Our target is a glutaredoxin domain-containing protein from Paramecium, with this sequence: MGGNSSNIMKPEEIKSEKTVVVYGSDNCPYCFKVKKIFEELNVQIDYRNVDENKNYDEEKQKLMTFLKYDTIPLVFIKNQFIGGCSNVKELEAKGELLNKVQ

We start from a nanobody of 122 residues: DVQLVESGGGLVQAGGSLRLSCAASGFTDTKSPMYWGRQAPGKGREWVSGINGTGTLTAYASSVKGRFTISRDNAKNTLYLQMNNLKPEDTALYYCARENDDPGDVQLSFYWGQGTQVTVSS

Backbone model:
């Protein structure tokens, strides 16, 4: 086997046609809140439901390992890790969230 | 003096249906997101479903998707959960919750009801 770590995934490896990528679960109110925030801004997101897709759950785990971050949602804007629900709410409260996605 | 009161629970055979209601009162905002959660004996509380203020965005736990339907009637300030094809593992105390969405607060908090018991027999 080559020397590359298969246990990690870096944010720049996320491939999406959307500016915003979210790894989350539908039984998670914080994940639902993030979806609602972007919906209200009319921002389409690539929502990766880790309960319904084993590949997304695997990507989430590898991203968590790299980021040393262990809760969902995982929110990425332009392949930059933003954090979770509280970080998105903070940007929204500052009026900075839409600028980051445009 | 806000209040969330769940009703509609009971004993039902596997494969059966129940409709839960949650009457909200005392809230000045009628359009906050609302949720159903449940807690089975000896287990932690889990989220079941959520709905935004206008009812245009819904979410379901994978274990209930396709069987449960969340809805709301803002004129009656009431949240519903239609539960079909019930299974013994759905047995739990079901709670409704309402988001306390303070714009200055970056943390989520919730008002909770006292719950209504659903028991599904085989």
């Amino acid at each position: 086997m080559g020397g590359n770590s298969s246990n990690i995934m870096k944010p720049e490896e996320i491939k999406s046609e959307k500016t915003v990528v979210v790894y989350g679960s539908d039984n998670c109110p914080y994940c639902f809140k993030v979806k609602k925030i972007f919906e209200e801004l009319n921002v389409q997101i690539d929502y990766r439901n880790v309960d319904e897709n084993k590949n997304y759950d695997e990507e989430k785990q590898k991203l968590m390992t790299f980021l040393k971050y262990d809760t969902i949602p995982l929110v990425f804007i332009k392949n930059q890790f933003i954090g979770g629900c509280s970080n998105v709410k903070e940007l929204e409260a500052k009026g900075e969230l839409l600028n980051k996605v445009q | 003096d806000v209040q969330l009161v769940e009703s509609g629970g009971g004993l039902v055979q596997a494969g059966g249906s129940l409709r839960l209601s949650c009457a909200a009162s005392g809230f000045t905002d009628t359009k906050s997101p609302m949720y159903w959660g449940r807690q089975a004996p000896g287990k932690g509380r889990e989220w079941v479903s959520g709905i935004n203020g206008t009812g245009t965005l819904t979410a379901y736990a994978s274990s209930v998707k396709g069987r449960f339907t969340i809805s709301r009637d803002n004129a009656k300030n009431t949240l519903y959960l239609q539960m079909n094809n019930l299974k013994p593992e759905d047995t739990a105390l079901y709670y409704c919750a309402r988001e306390n969405d303070d714009p200055g607060d970056v943390q989520l908090s919730f008002y909770w009801g006292q719950g209504t018991q659903v028991t599904v027999s085989s």

How does it sit on the target? The prediction settles on no reliable placement, so we begin without a map of contacts. Every structure and binding effect here is computed, and none is measured in a laboratory. Residues are numbered sequentially along each chain, without an antibody numbering scheme.

## Variant 1: T54S

We begin in CDR2, the binder's second binding loop, where T54, whose contacts are unknown, loses a methyl group. Introducing T54S leaves predicted affinity about where it was. The serine makes no lasting contact with the target, which may be why it matters so little. The starting design remains the current lead.

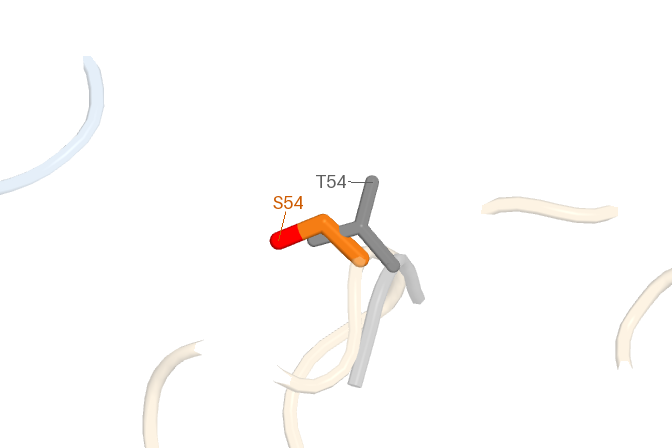
T54S has no target residue near enough to draw; in the close-ups, old side chains are gray, new ones orange and target residues blue. Each close-up shows one of several predicted models, with close polar atoms joined by dashes; the text goes by what most predictions agree on, which may be fewer bonds.

## Variant 2: L57W

L57W puts a large aromatic ring in place of a CDR2 leucine whose partners we cannot assign. Relative to the current lead, modelled binding is essentially unchanged. The tryptophan rests against target F32 and K35, so there seems to be room for it but no reward. We keep leucine.

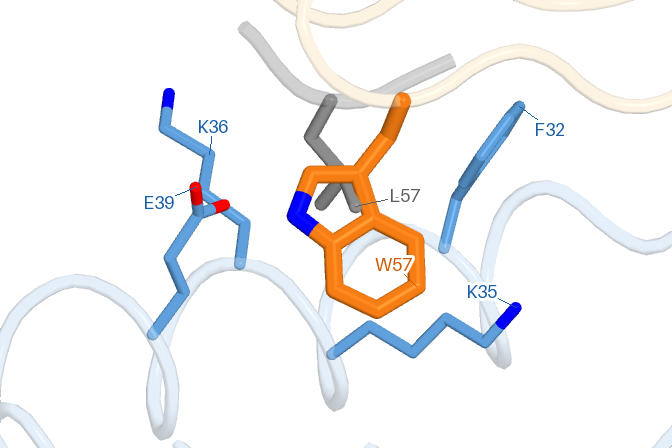
L57W is shown with target F32, K35, K36 and E39.

## Variant 3: Y35F+L108F

Here Y35 in CDR1 loses its hydroxyl, and L108 in CDR3 becomes aromatic; neither has defined contacts to begin with. The bottom line is poorer predicted binding. The complex remains unresolved, so contacts offer no explanation, and we cannot divide the blame.

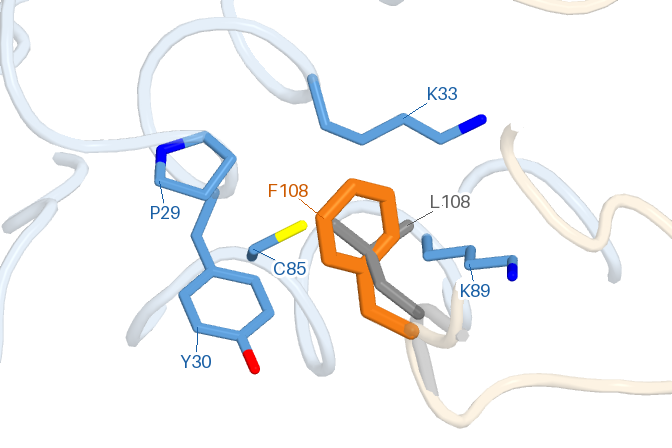
L108F is shown with target P29, Y30, K33, C85 and K89.

## Variant 4: A59R+D101E

A59R brings a long, positive side chain into CDR2, while D101E lengthens an acid in CDR3. Again, the original contacts are unknown. Under this pair, computed affinity goes down. With no dependable placement before or after, the cause stays open.

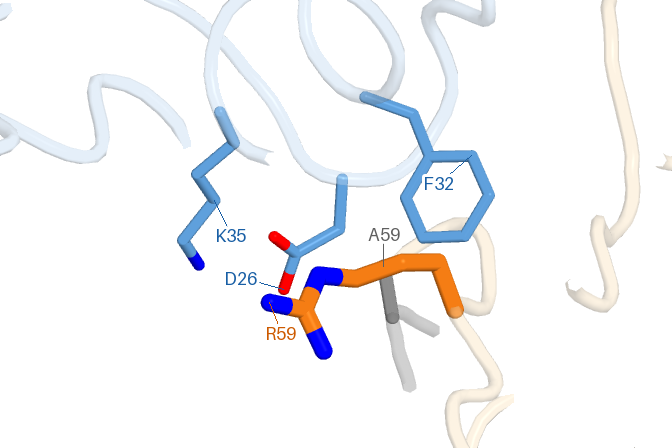
A59R appears beside target D26, F32 and K35.

## Variant 5: P33D

P33D exchanges a CDR1 proline, with no assignable partners, for a short acid. Introducing it raises predicted affinity by a large margin, and this becomes the current lead.

The nanobody now has a defined position, with its D33 forming salt bridges to target K33 and K36 and lying against the latter. These lysines are about one turn apart on a helix, so a single carboxylate can reach both. That charge pairing plausibly helps settle this design into place.

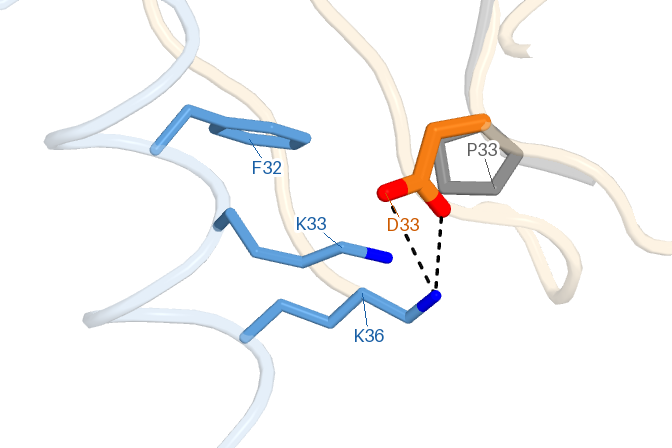
P33D is shown with target F32, K33 and K36.

## Variant 6: I51F+L108V

This pair enlarges I51 in CDR2, which grazes target F32, and shortens L108, which lies against target Y30 and K33. Compared with the current lead, modelled binding deteriorates sharply. The nanobody loses its defined placement. Valine may fall short of leucine's partners, or phenylalanine may disturb CDR2; the pair cannot tell us which.

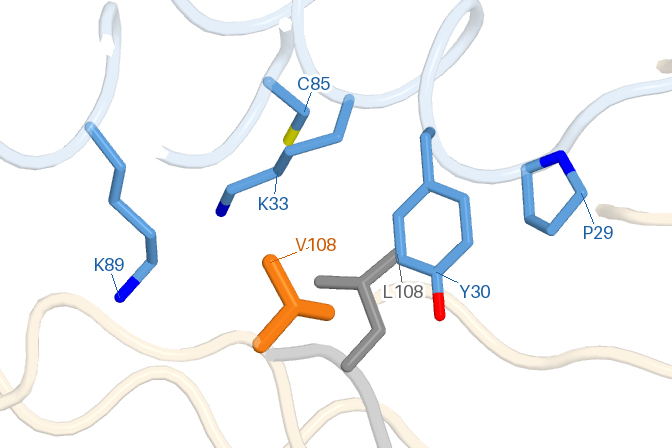
L108V appears with target P29, Y30, K33, C85 and K89.

## Variant 7: T58I

T58 in CDR2 only brushes target F32, and T58I keeps its branched shape while making it nonpolar. The result is improved predicted binding, so we carry T58I forward with P33D.

The isoleucine still has only marginal contact with F32, but its binder neighbor A59 now meets target D26. The benefit may therefore be indirect, through a small adjustment in how this stretch sits.

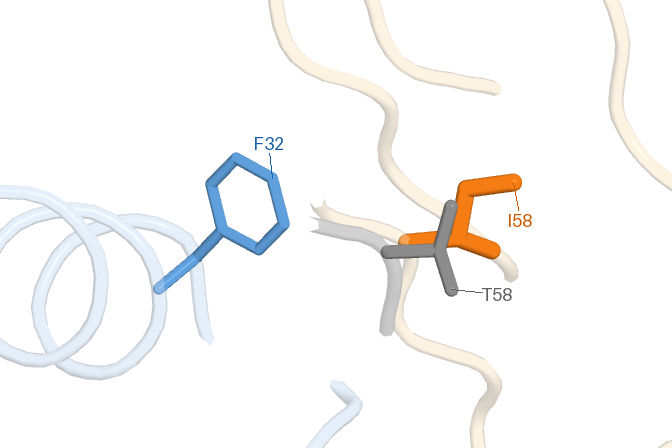
T58I is shown near target F32.

## Variant 8: T56I

Now we make the same chemical exchange at T56 in CDR2, which lightly touches target E39. Under T56I, expected affinity goes down. The isoleucine holds no consistent contact with the target. A hydroxyl can hydrogen-bond to glutamate and a hydrocarbon cannot, so threonine probably suits this polar edge better.

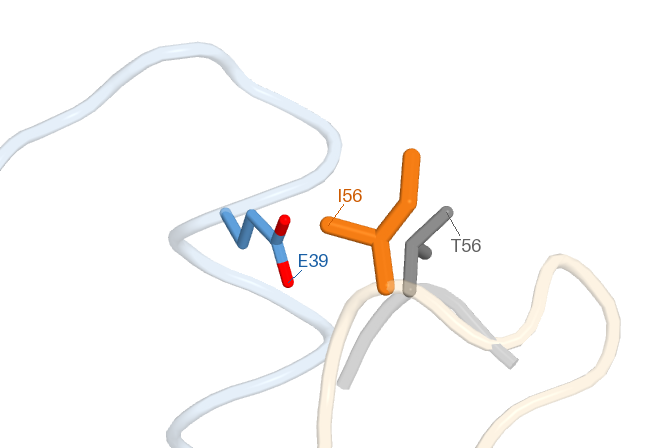
T56I is shown near target E39.

## Variant 9: D33L+N52T

D33L removes the charge from a residue that pairs with target K33 and K36 and leans on F32. N52T alters a CDR2 residue that also rests on target F32. Introducing both lowers predicted affinity greatly.

Contacts remain plentiful: L33 meets target F32 and both lysines, T52 meets F32 and K36, and binder W47 and T56 gain partners. But position 33's salt bridges are gone, binder V106 leaves target S86, and binder L108 and F110 leave target P29. The new packing apparently cannot cover those losses, though neither replacement is tested alone.

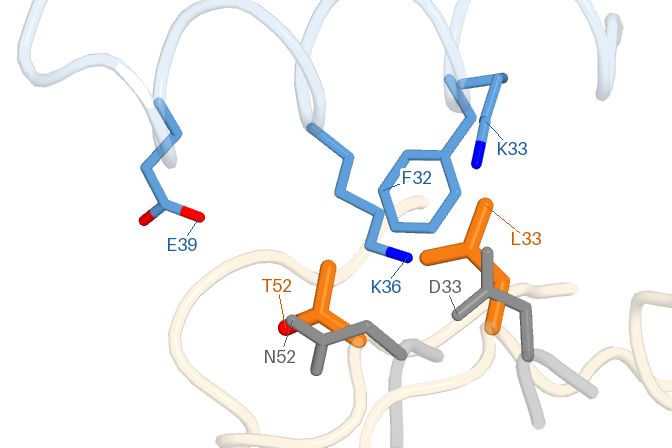
D33L+N52T is shown with target F32, K33, K36 and E39.

## Variant 10: Y35K

Binder Y35 lies against target P29 and F32, and Y35K trades its ring for a flexible, positive chain. The bottom line is much poorer predicted binding. No reliable arrangement of the complex survives. An aromatic face generally fits well against proline and phenylalanine, so lysine probably sacrifices that fit while bringing charge into a nonpolar patch.

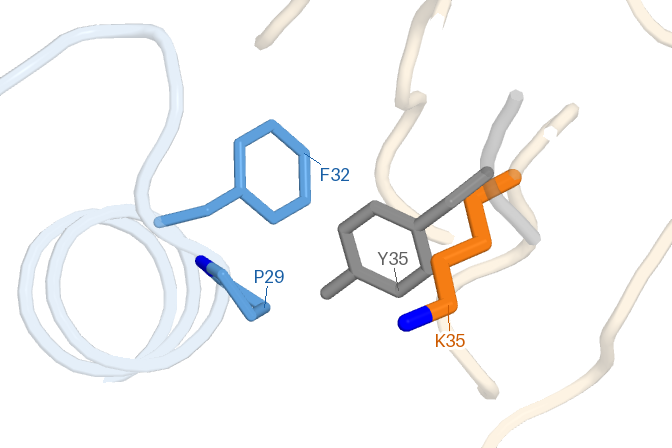
Y35K appears beside target P29 and F32.

## Variant 11: G50L

G50L adds a side chain to a CDR2 glycine that just reaches target F32. Under this replacement, computed affinity holds roughly steady. Leucine nestles against target P29 and F32, but target K33 loses both its salt bridge to binder D101 and its packing with binder L108. Gains and losses may cancel, and glycine stays.

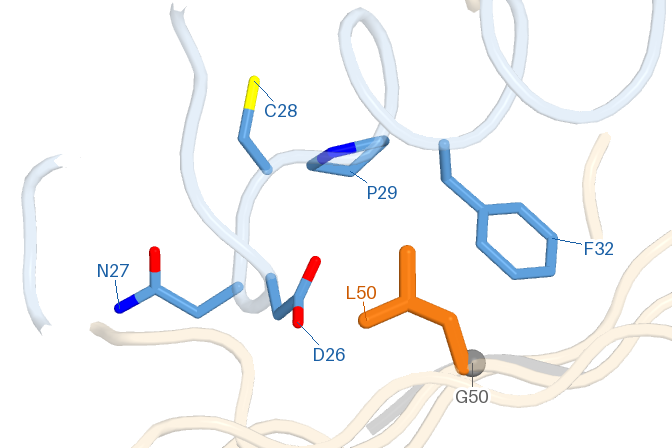
G50L is shown with target D26, N27, C28, P29 and F32.

## Variant 12: D33P+D105S

D33P restores proline where aspartate touches target F32 and bridges K33 and K36. D105S removes a CDR3 acid that has a backbone hydrogen bond to target K89. Introducing the pair keeps predicted affinity about the same, and the current lead stands.

Serine preserves the backbone bond, and proline rests on target K36. Meanwhile, binder N52 and T56 gain hydrogen bonds to target E39, and binder E99 gains packing against target K33. These may offset the missing salt bridges. So aspartate at 33 is not indispensable in this setting, which differs from the start by T58I and D105S.

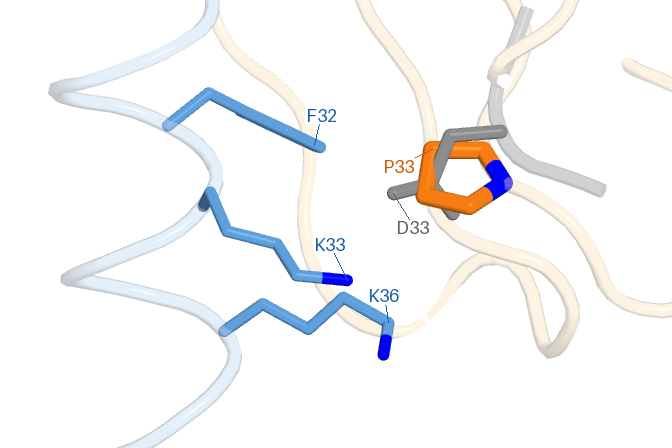
D33P is shown with target F32, K33 and K36.

## Variant 13: I51Y

I51Y installs a ring where the binder's isoleucine skims target F32. Relative to the current lead, modelled binding deteriorates. Tyrosine makes no more of F32, and binder T56 gains a hydrogen bond to target E39, so the contacts do not explain the loss. Perhaps a ring fits poorly within the nanobody here, which would also agree with the variant containing I51F.

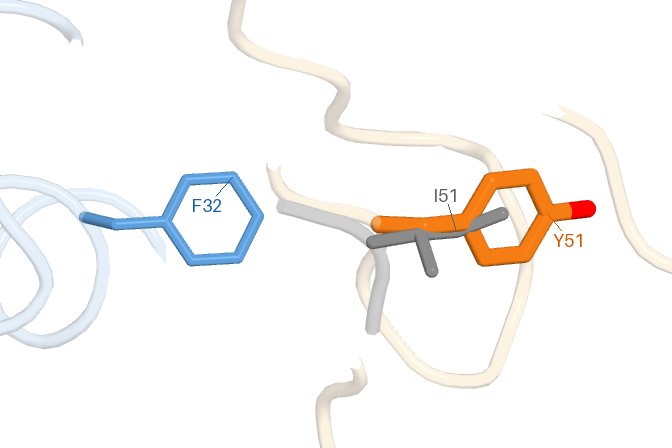
I51Y is shown near target F32.

## Variant 14: Y35F+G53Y

Y35F removes the hydroxyl from the ring facing target P29 and F32. G53Y adds a ring at a CDR2 glycine with no persistent target contact. The upshot is improved predicted binding, and both replacements join the current lead.

F35 keeps the same partners, and Y53 finds no steady one, so contacts leave the gain unexplained. A less polar ring at 35 might suit the patch, or tyrosine might restrict the loop's flexibility. We cannot credit either separately.

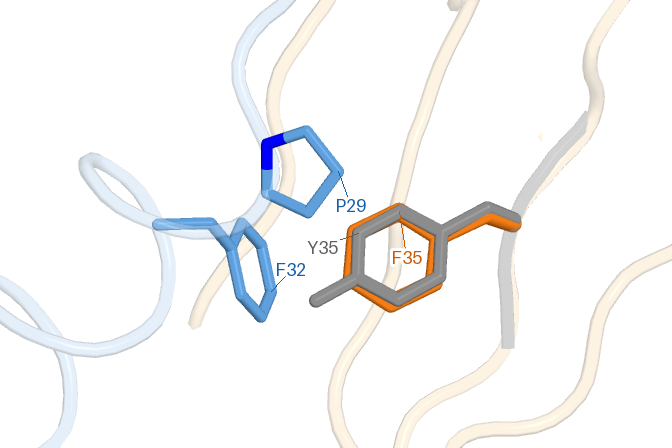
Y35F appears beside target P29 and F32.

## Variant 15: D33W+V106Q

D33W puts a bulky ring where the acid meets target F32, K33 and K36. V106Q lengthens and makes polar a CDR3 side chain resting on target S86 and E90. Under these replacements, expected affinity falls steeply. The nanobody can no longer be placed reliably. Crowding and lost charge pairing at 33 could be responsible, as could disrupted packing at 106.

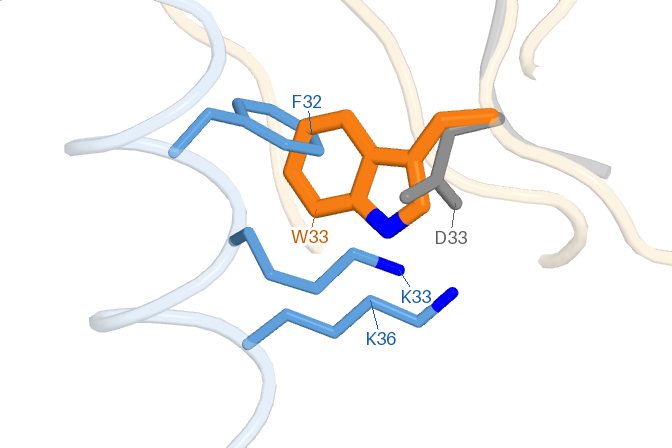
D33W, with the variant laid onto the earlier design's pose, is shown with target F32, K33 and K36.

## Variant 16: F35I+L108F

This pair takes the ring from F35, which contacts target P29 and F32, and gives one to L108, which contacts target P29, Y30 and K33. Introducing them lowers predicted affinity severely. The complex again has no well-defined arrangement. Position 35 may need its ring, as Y35K suggests, and both variants containing L108F fare badly, but neither replacement is isolated.

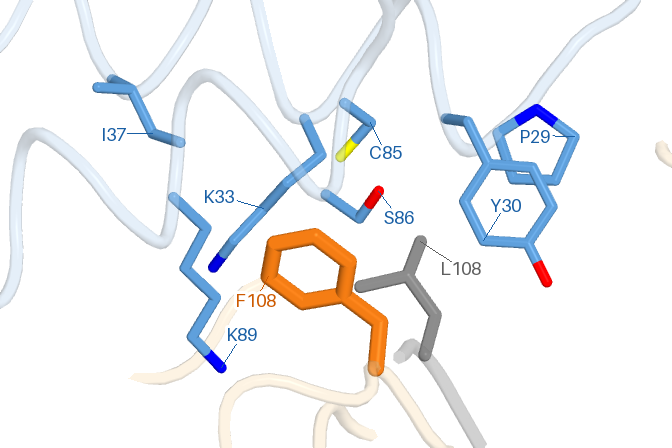
L108F is shown among target residues including P29, Y30, K33 and K89.

## Variant 17: G50V+E99W

G50V adds a branched side chain where glycine grazes target F32, and E99W replaces a CDR3 acid that forms a salt bridge with target K33. Against the current lead, modelled binding deteriorates greatly.

Valine reaches target F32, and tryptophan lies against target P29, Y30 and K33. Yet the salt bridge disappears, binder F35 and N52 lose target F32, and binder L57 loses target K35. The added bulk probably displaces established contacts. The earlier tolerance of leucine at 50 casts suspicion on E99W without proving it responsible.

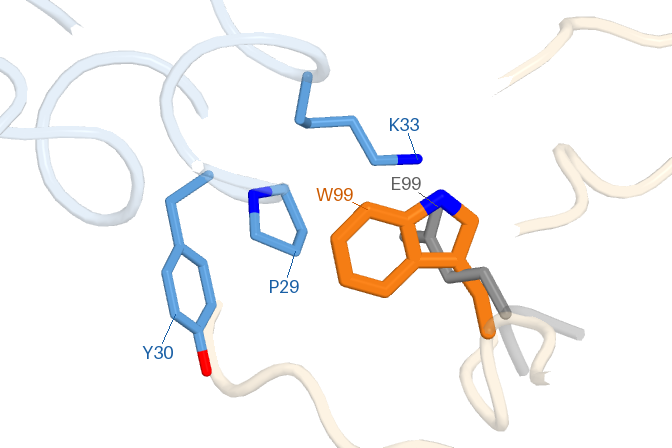
E99W is shown with target P29, Y30 and K33.

## What this target wants

The best design overall is variant 14, carrying P33D+Y35F+G53Y+T58I. It has a confidently modelled interface and is predicted to bind far better than the start.

Here is its sequence: DVQLVESGGGLVQAGGSLRLSCAASGFTDTKSDMFWGRQAPGKGREWVSGINYTGTLIAYASSVKGRFTISRDNAKNTLYLQMNNLKPEDTALYYCARENDDPGDVQLSFYWGQGTQVTVSS

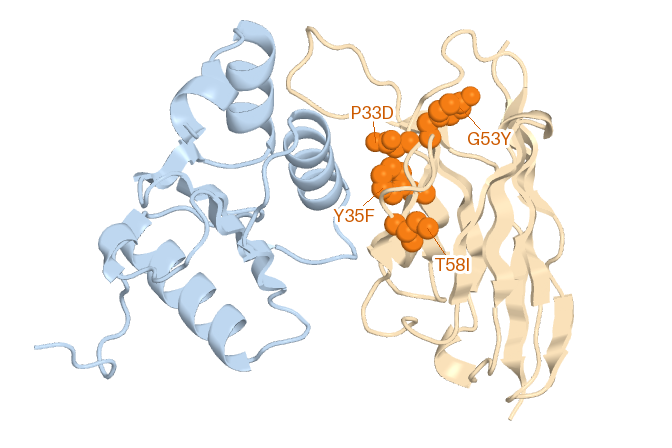
The whole final complex shows the target in pale blue and the binder in pale orange, with side chains that differ from the start as orange spheres.

So what do the predictions favor? First, they favor nonpolar cover for target P29 and F32. An aromatic ring at binder position 35 touches both. Binder W47, L108 and F110 gather around P29, while binder N52, L57 and A59 meet F32.

Second, they favor acids facing the target's helical lysines: binder D33 pairs with K33 and K36, and binder E99 and D101 with K33. Aspartate at 33 gives the largest single predicted gain, although proline can serve in a suitably altered background. At the edges, binder K65 pairs with target D26 and E52, binder V106 rests on target S86 and E90, and position 105 keeps a backbone bond to target K89 as either aspartate or serine. Within CDR2, the predictions prefer isoleucine at 51 and 58 and threonine at 56.

They argue against lysine at binder position 35, tyrosine at 51 and isoleucine at 56. With less certainty, because the replacements come in pairs, they also discourage large hydrophobic residues at 33 or 99 and any resizing of L108. On this surface, extra packing brings no predicted benefit when it costs the contacts already in place.